# Design review: a nanobody against a Niabella response regulator domain

The target was a response regulatory domain-containing protein from Niabella, and the sequence used may represent one domain of it. The site spanned helical and loop residues, mixing leucines and other hydrophobic side chains with a glutamate, serines and several lysines.

Target sequence: MKKDVLIIEDDNDTGYLVAYVLKGAHYEVRRGASASDLEFELSAKLPDVILLDIMLPDGNGIDLCRKIKKSKLTSHIPVIIMSAHQSGNLEAARADGFINKTFRIMEVIASVKRVC

The binder was a 125-residue nanobody (VHH).

Starting sequence: DVQLVESGGGSVQAGGSLRLSCAASGKTLRDLTFGWFRQAPGKEREGVAAGRFSRDRIYYADSVKGRFTVSLDNAENTVYLQMNSLKPEDTALYYCAANDDDFYGYLNPKGYDYWGQGTQVTVSS

Predicted structure:
């Protein structure tokens, strides 16, 4: 059975690339671009892993990660934070991993495998 | 505690319409996470439409989008499910549910603590 990865990334080129790489590694992939899309996709179906950009048009990925981790149905889902800069307190958000979008995006498969 | 009572179920021909009601007492529905769920014989309970009116956020299952609409009568503390273009596969026992706290996964029945007793909807071909 394929693992389902939910990507929340507002930059279409980055979201497409990450999705392309993960699909090539035989993951099921869903994409959203906002905090609202995250809420919608989690209401539709719980994924096996969330890749979450810090900078979103309607929210901050660090705060969203905290909500995921304290919410009763989603607290067990691994969250990998994506950022162009190392920022925020990843330990306070309880993220399970981190990808630097600027020069390490190709590590996405390894990061997903490590938390799944 | 909140008490939930569904009504409005019945039998209807395919293509018809029904309107379900969920009257609440004890707490204001607008301030709760709420959902409509259904269970057909031999199947798992599934989300139909759910969200929070206080945040103007209602999500619909793909199988009912465009056909079902949720609304709130705040004065009567009652949520409605307007079901149009009904199909035989909509036949099920319909429940309303609520939860005090916000959470992710509004269409997942496991997120809800308060449940009504259900109202039967039967759609014949």
């Amino acid at each position: 059975m394929k693992k389902d990865v939910l990507i929340i990334e507002d930059d279409n080129d980055t979201g497409y690339l990450v999705a392309y790489v993960l699909k090539g590694a035989h993951y099921e992939v869903r994409r959203g671009a906002s905090a609202s899309d995250l809420e919608f996709e989690l209401s539709a179906k719980l994924p096996d892993v969330i890749l979450l950009d810090i900078m979103l048009p309607d929210g901050n990925g660090i705060d969203l990660c905290r909500k995921i981790k304290k919410s009763k149905l989603t607290s067990h889902i691994p969250v990998i934070i994506m950022s162009a800069h190392q920022s925020g307190n990843l330990e306070a958000a309880r993220a399970d991993g981190f990808i630097n979008k600027t020069f390490r995006i190709m590590e996405v498969i390894a990061s997903v495998k490590r938390v799944c | 505690d909140v008490q939930l009572v569904e009504s409005g179920g019945g039998s209807v021909q395919a293509g018809g319409s029904l309107r379900l009601s969920c009257a609440a007492s004890g707490k204001t529905l607008r301030d709760l996470t709420f959902g409509w769920f259904r269970q057909a014989p031999g199947k798992e309970r599934e989300g139909v439409a759910a969200g929070r009116f206080s945040r103007d956020r209602i999500y619909y299952a793909d199988s009912v989008k465009g056909r079902f609409t949720v609304s709130l009568d705040n004065a009567e503390n009652t949520v409605y499910l307007q079901m149009n273009s009904l199909k035989p596969e909509d036949t099920a026992l319909y429940y309303c549910a609520a939860n005090d706290d916000d959470f992710y996964g509004y269409l997942n029945p496991k997120g809800y603590d308060y449940w009504g007793q259900g109202t039967q909807v039967t759609v014949s071909s």

Residues are numbered sequentially along each chain, with no antibody numbering scheme. All structures and binding effects described here were computed, and none was measured.

In the starting model, the binder's CDR2 lay against target Glu39, Phe40 and Ser43, while CDR3 supplied most of the contacts and reached across to target Lys67, Lys72 and Leu73. Each round applied one or two substitutions to the current lead, the best design up to that point, and was judged against it.

## Round 1: Asp113Pro

Binder Asp113, in CDR3, formed a salt bridge with target Lys72. When proline was examined in its place, predicted binding was diminished. The variant could not be placed on the target with confidence. Proline removes the negative charge and restricts the backbone, and either change could have been responsible. The starting design remained the current lead.

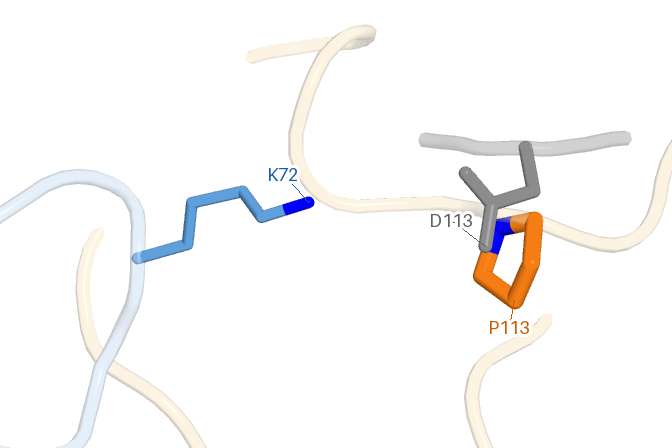
Asp113Pro beside target Lys72, with the old side chain in gray, the new one in orange and the target in blue. Only one of the repeated predictions is pictured each time, with dashes for its possible hydrogen bonds; some don't hold up in repeat predictions, and the text doesn't count them.

## Round 2: Tyr106Phe

Binder Tyr106, in CDR3, made a backbone hydrogen bond to target Ser43, and phenylalanine removed only its ring hydroxyl. Predicted affinity improved over the current lead, and Tyr106Phe was carried forward. The new residue kept the backbone bond and also packed against target Glu39. The ring may have settled more easily without the hydroxyl, although that packing did not persist in later leads.

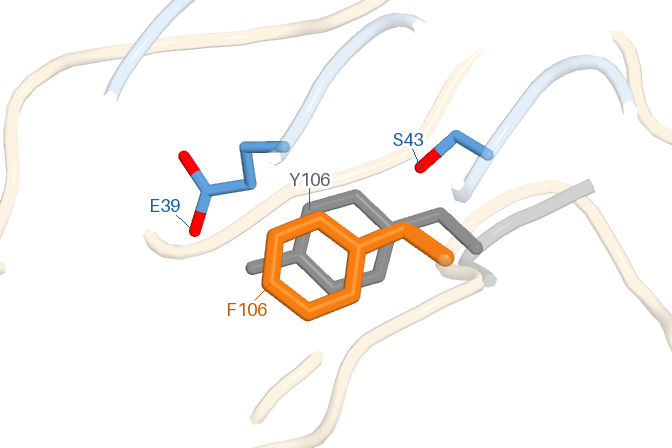
Tyr106Phe with target Glu39 and Ser43.

## Round 3: Tyr104Leu

Binder Tyr104, in CDR3, rested against target Leu38, Glu39, Leu42, Lys67 and Ile68. Tighter binding was computed for Tyr104Leu, which joined the current lead.

Leucine gave up the contact with target Glu39, kept the others and reached target Leu64. Binder Gly105 and Phe106 gained backbone hydrogen bonds to target Glu39, while binder Tyr59 lost its hydrogen bond to that residue and its packing against target Phe40. A close approach of like charges between binder Asp102 and target Glu39 disappeared, and another arose between binder Arg57 and target Lys67. The smaller, nonpolar side chain probably fitted this hydrophobic patch better and let the adjoining backbone move into bonding range.

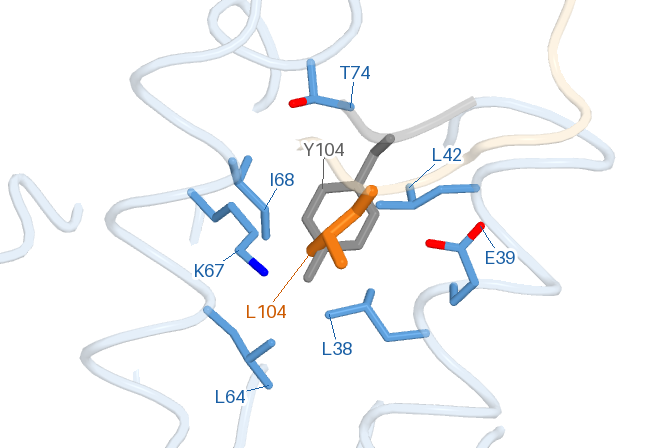
Tyr104Leu among target Leu38, Glu39, Leu42, Leu64, Lys67 and Ile68.

## Round 4: Phe34Val

Binder Phe34, in CDR1, had no sustained contact with the target. The predicted consequence of Phe34Val was strengthened binding, and the substitution was kept. Valine made no sustained contact either, so the interface contacts did not explain the gain. An indirect effect on how the binding loops were supported is possible.

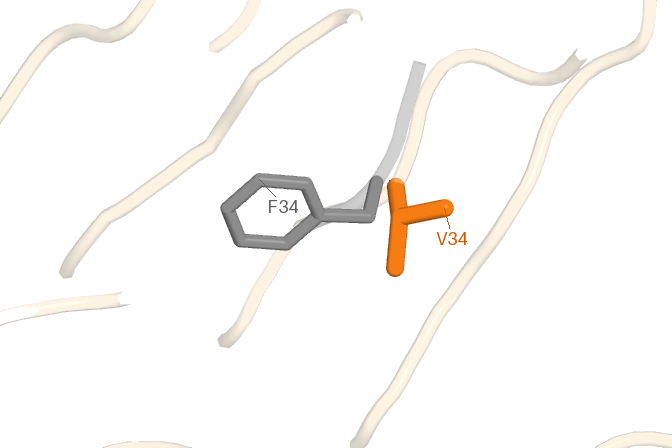
Phe34Val, with no target residue near enough to be drawn.

## Round 5: Leu107Val

Binder Leu107, in CDR3, packed against target Ser43 and made a backbone hydrogen bond to it. What Leu107Val did was sharply reduce predicted binding, and it was dropped. No reliable model of the complex emerged. Valine is shorter than leucine and branches next to the backbone, so it may have disturbed both the packing and the local loop shape.

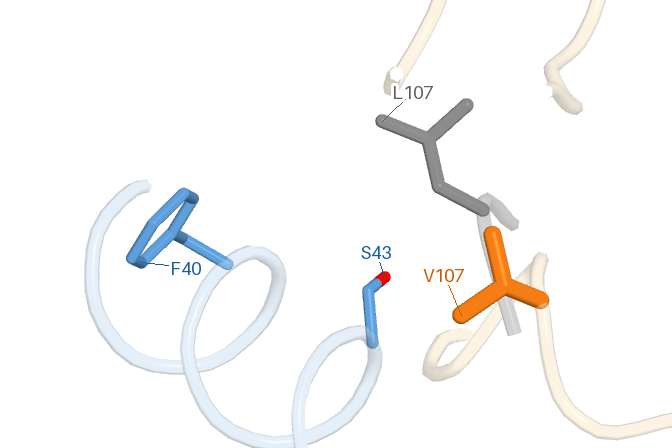
Leu107Val with target Phe40 and Ser43.

## Round 6: Asn108Asp

Binder Asn108, in CDR3, hydrogen-bonded to the backbone of target Leu42 and lay against target Ser43 and Leu73. With Asn108Asp, the modelled complex seemed far more loosely bound, so asparagine stayed. The variant's position on the target was uncertain. Aspartate has nearly the same shape but cannot donate a hydrogen bond to a backbone carbonyl, and it probably left an unpaired charge beside hydrophobic residues.

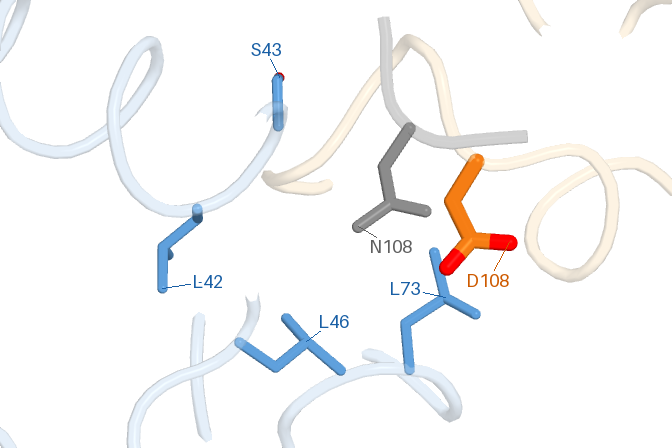
Asn108Asp with target Leu42, Ser43, Leu46 and Leu73.

## Round 7: Leu107Pro

This round examined proline in place of binder Leu107, which held target Ser43 through both packing and a backbone hydrogen bond. Predicted binding was greatly diminished, and the current lead stood. There was no dependable pose to inspect. Proline lacks a backbone amide hydrogen and leucine's reach, so it plausibly compromised both interactions.

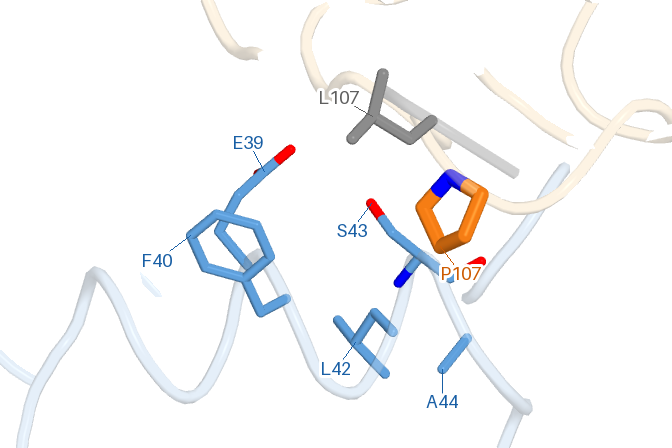
Leu107Pro laid onto the earlier design's pose, with target Glu39, Phe40, Leu42, Ser43 and Ala44.

## Round 8: Phe103Arg and Asn108Gly

Binder Phe103 and Asn108, both in CDR3, touched target Leu73, and the asparagine also engaged target Leu42 and Ser43. With Phe103Arg and Asn108Gly together, predicted affinity declined steeply from the current lead, and neither was kept. The complex could not be modelled confidently. Arginine brought charge to a hydrophobic contact and glycine removed a hydrogen-bonding side chain, so either or both could have caused the loss.

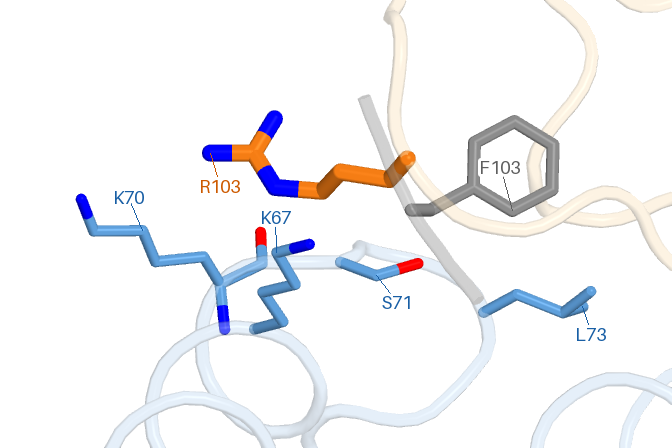
Phe103Arg with target Lys67, Lys70, Ser71 and Leu73.

## Round 9: Phe106Gln

In the current lead, binder Phe106 made backbone hydrogen bonds to target Glu39 and Ser43. Essentially unaltered binding was computed for Phe106Gln, and phenylalanine was retained. Glutamine made the same backbone bonds, although the salt bridge from binder Arg57 to target Glu39 was lost. This position appeared to work mainly through its backbone, which would let quite different side chains serve. The earlier gain over tyrosine was therefore unlikely to reflect hydrophobicity alone.

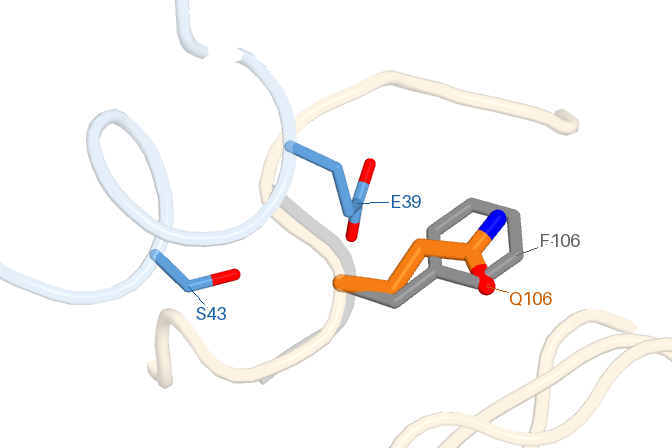
Phe106Gln with target Glu39 and Ser43.

## Round 10: Leu107Phe

An aromatic ring replaced binder Leu107, the residue packed and backbone-bonded against target Ser43. The predicted consequence was weakened binding, and leucine stayed. Phenylalanine kept the hydrogen bond but lost the packing. Target Glu39 lost its salt bridge with binder Arg57 and its contact with binder Tyr59, while binder Asp102 and Phe106 gained packing against target Lys67 and Glu39, respectively. The ring may have shifted the binder's seating at the expense of CDR2.

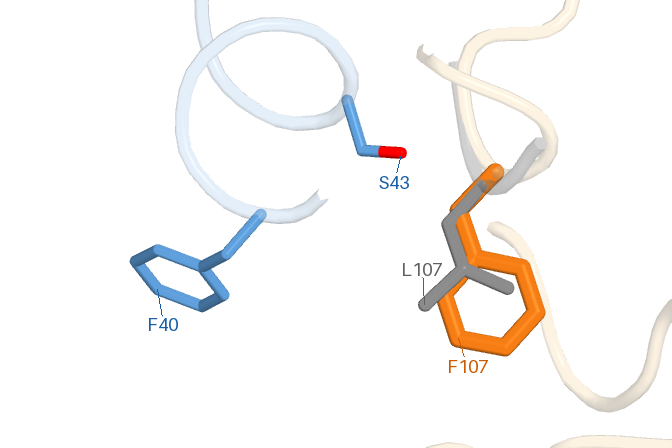
Leu107Phe with target Phe40 and Ser43.

## Round 11: Leu104His

Binder Leu104 sat among target Leu38, Leu42, Leu64, Lys67 and Ile68. Leu104His cut predicted binding substantially and was set aside. The prediction did not settle on a trustworthy arrangement. Histidine's flat, polar ring was probably a poor match for a patch lined mostly by aliphatic side chains.

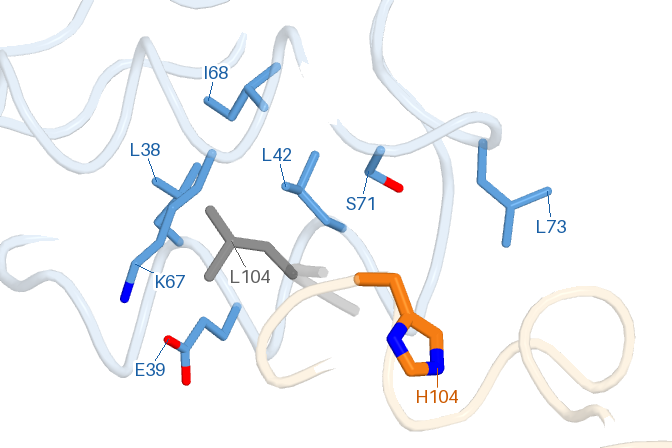
Leu104His with target Leu38, Glu39, Leu42, Lys67, Ile68, Ser71 and Leu73.

## Round 12: Phe103Leu

Binder Phe103 lay against target Leu73. With Phe103Leu, the predicted complex seemed much more loosely bound, and the current lead was unchanged. Leucine only grazed target Glu39, Lys67, Ser71 and Leu73, and binder Arg57 lost its salt bridge to target Glu39. Hydrophobic character alone appeared insufficient here, and the ring's size or flat face may have been needed for firm contact.

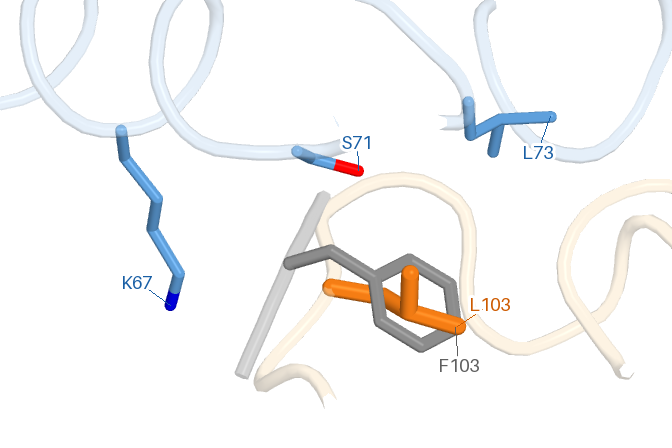
Phe103Leu with target Lys67, Ser71 and Leu73.

## Round 13: Gly105Tyr and Asn108Leu

In CDR3, binder Gly105 made a backbone hydrogen bond to target Glu39, while binder Asn108 bonded to the backbone of target Leu42 and touched target Ser43 and Leu73. Gly105Tyr and Asn108Leu were examined together. Predicted binding was greatly diminished, and both were discarded.

The tyrosine packed against target Leu42, Ser71, Leu73 and Thr74 and hydrogen-bonded to the backbone of target Lys72 and Leu73. The new leucine touched target Ser43 and Leu46, and binder Leu104 gained contact with target Glu39. However, the original hydrogen bonds at both substituted positions were gone, as were binder Phe106's bond to target Glu39 and binder Phe103's packing against target Leu73. The new contacts apparently could not repay those they displaced, though neither substitution could be blamed alone.

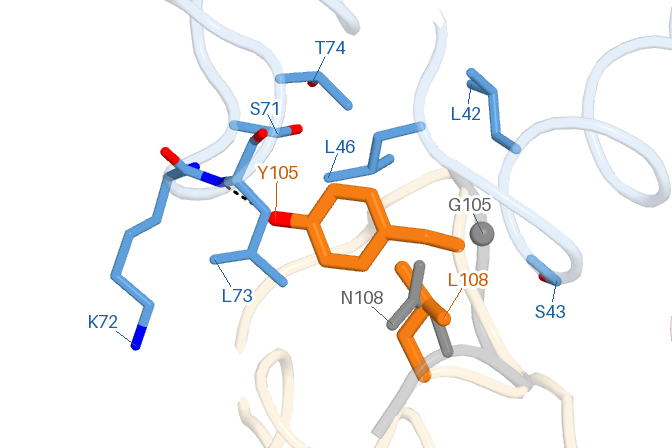
Gly105Tyr and Asn108Leu with target Leu42, Ser43, Leu46, Ser71, Lys72, Leu73 and Thr74.

## Round 14: Asn99Ser and Asp101Glu

Early in CDR3, binder Asn99 only brushed target Lys72, and binder Asp101 had no lasting target contact. With Asn99Ser and Asp101Glu, predicted affinity improved over the current lead, and both were carried forward. The serine made no consistent contact, while the glutamate packed against target Lys72 and hydrogen-bonded to its backbone. Glutamate's extra methylene may have supplied the reach, and serine may have made room, but their contributions were not separated.

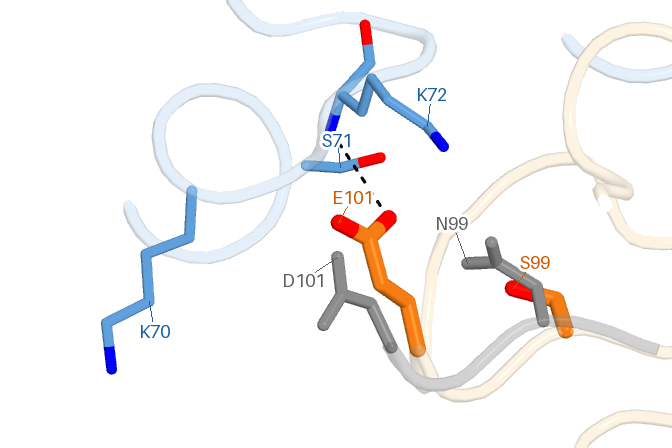
Asp101Glu and Asn99Ser with target Lys70, Ser71 and Lys72.

## Round 15: Leu107Tyr

Binder Leu107 still had its packing and backbone hydrogen bond with target Ser43. Much weaker binding was computed for Leu107Tyr, which was not adopted. Tyrosine preserved both interactions, and binder Phe106 gained packing against target Glu39, but binder Arg57 and Tyr59 lost their salt bridge and packing with that glutamate. As with phenylalanine, a bulky ring may have unsettled CDR2, although the contacts did not explain why this loss was larger.

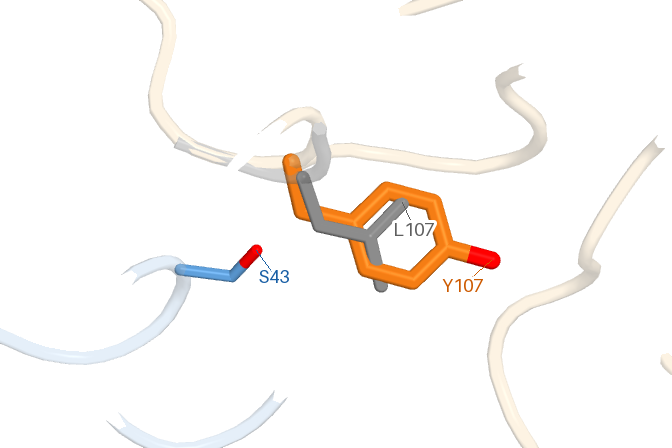
Leu107Tyr beside target Ser43.

## Round 16: Leu104Arg

Arginine replaced binder Leu104 in the patch formed by target Leu38, Leu42, Leu64, Lys67 and Ile68. The predicted consequence was severely weakened binding, so leucine remained. No credible binding geometry was obtained. A long, positively charged side chain would probably be costly to bury among leucines and next to a lysine, consistent with leucine's advantage over tyrosine and histidine.

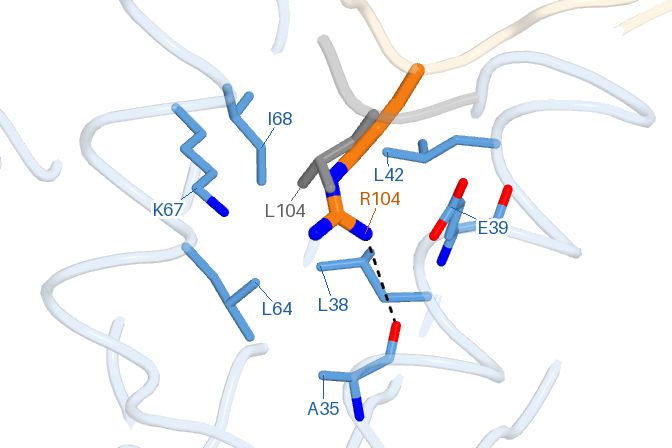
Leu104Arg with target Ala35, Leu38, Glu39, Leu42, Leu64, Lys67 and Ile68.

## Round 17: Asp102Ser and Asn108Thr

Binder Asp102, in CDR3, formed a salt bridge with target Lys67, and binder Asn108 engaged target Leu42, Ser43 and Leu73. What Asp102Ser and Asn108Thr did together was greatly reduce predicted binding, and neither was retained. The binder's placement was left in doubt. Serine removed the charge and threonine may have been too short to reach the target backbone, but the loss could not be apportioned between them.

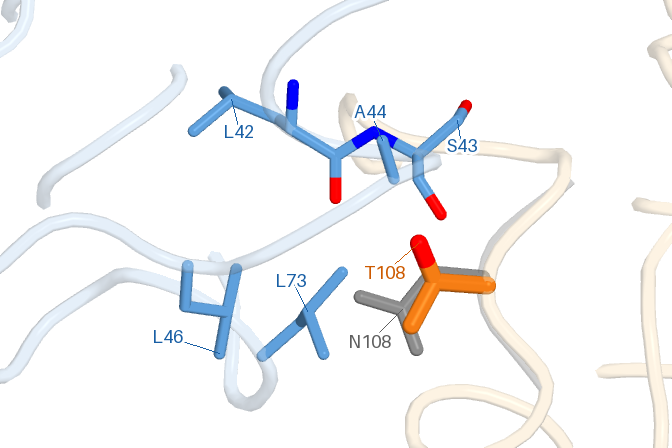
Asn108Thr laid onto the earlier design's pose, with target Leu42, Ser43, Ala44, Leu46 and Leu73.

## Round 18: Leu107Ile and Asn108Asp

Binder Leu107 and Asn108 both contacted target Ser43, with the asparagine also reaching target Leu42 and Leu73. With Leu107Ile and Asn108Asp, the computed complex seemed far more loosely bound, and the current lead was kept. The model was too uncertain to yield contacts. Asn108Asp had already caused a large predicted loss alone and may have sufficed here, leaving isoleucine's own effect unknown.

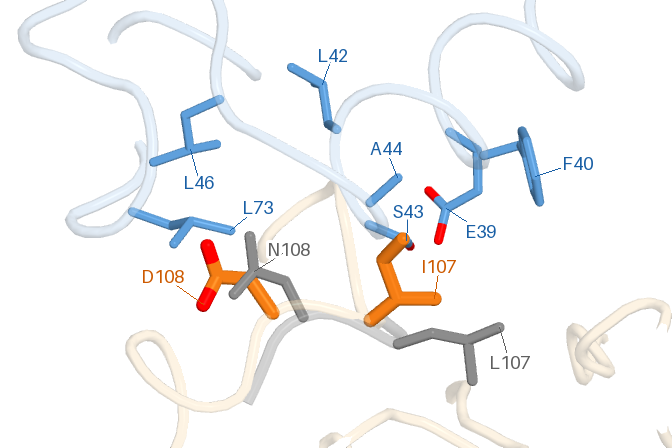
Asn108Asp and Leu107Ile laid onto the earlier design's pose, with target Glu39, Phe40, Leu42, Ser43, Leu46 and Leu73.

## The resulting design

The best design overall carried Phe34Val, Asn99Ser, Asp101Glu, Tyr104Leu and Tyr106Phe. Its predicted binding was far better than that of the starting design, and its interface was modelled with confidence.

Final sequence: DVQLVESGGGSVQAGGSLRLSCAASGKTLRDLTVGWFRQAPGKEREGVAAGRFSRDRIYYADSVKGRFTVSLDNAENTVYLQMNSLKPEDTALYYCAASDEDFLGFLNPKGYDYWGQGTQVTVSS

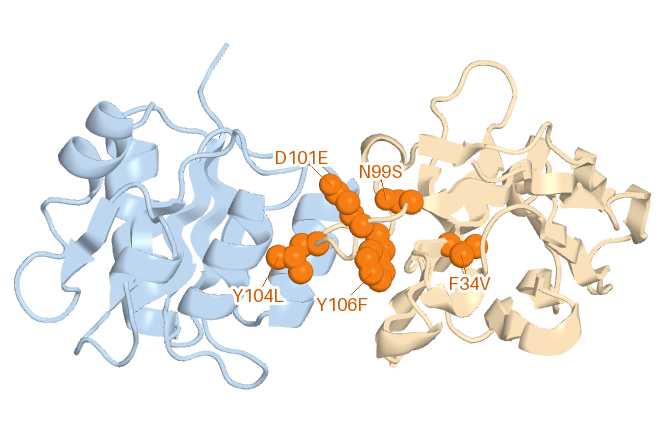
The whole final complex, with the target in pale blue, the binder in pale orange and the side chains that differ from the start as orange spheres.

## What this target wants from a binder

The predictions favored an interface carried by binder residues 101 to 108. At its center, they preferred the compact, aliphatic Leu104 against target Leu38, Leu42, Leu64 and Ile68. Tyrosine served less well there, and histidine and arginine much less well. Binder position 103 favored phenylalanine over leucine against target Leu73.

Binder residues 105 to 107 supplied backbone hydrogen bonds to target Glu39 and Ser43. Binder position 106 accepted phenylalanine or glutamine, whereas 107 favored leucine over shorter, cyclic and aromatic replacements. Binder Asn108 offered a neutral amide to the backbone of target Leu42, and every variant lacking it fared far worse, although only aspartate was tested alone.

Around this core, the predictions favored acidic binder residues facing the target's lysines: Asp102 at target Lys67, and Asp113 and Glu101 (introduced with Ser99) at target Lys72. Binder Arg57 and Tyr59 added contacts with target Glu39, and binder Val34 was favored without any steady contact. The predictions argued against putting charge at binder position 104 or 108, proline at 107 or 113, and new bulk that gains contacts at the cost of existing backbone hydrogen bonds.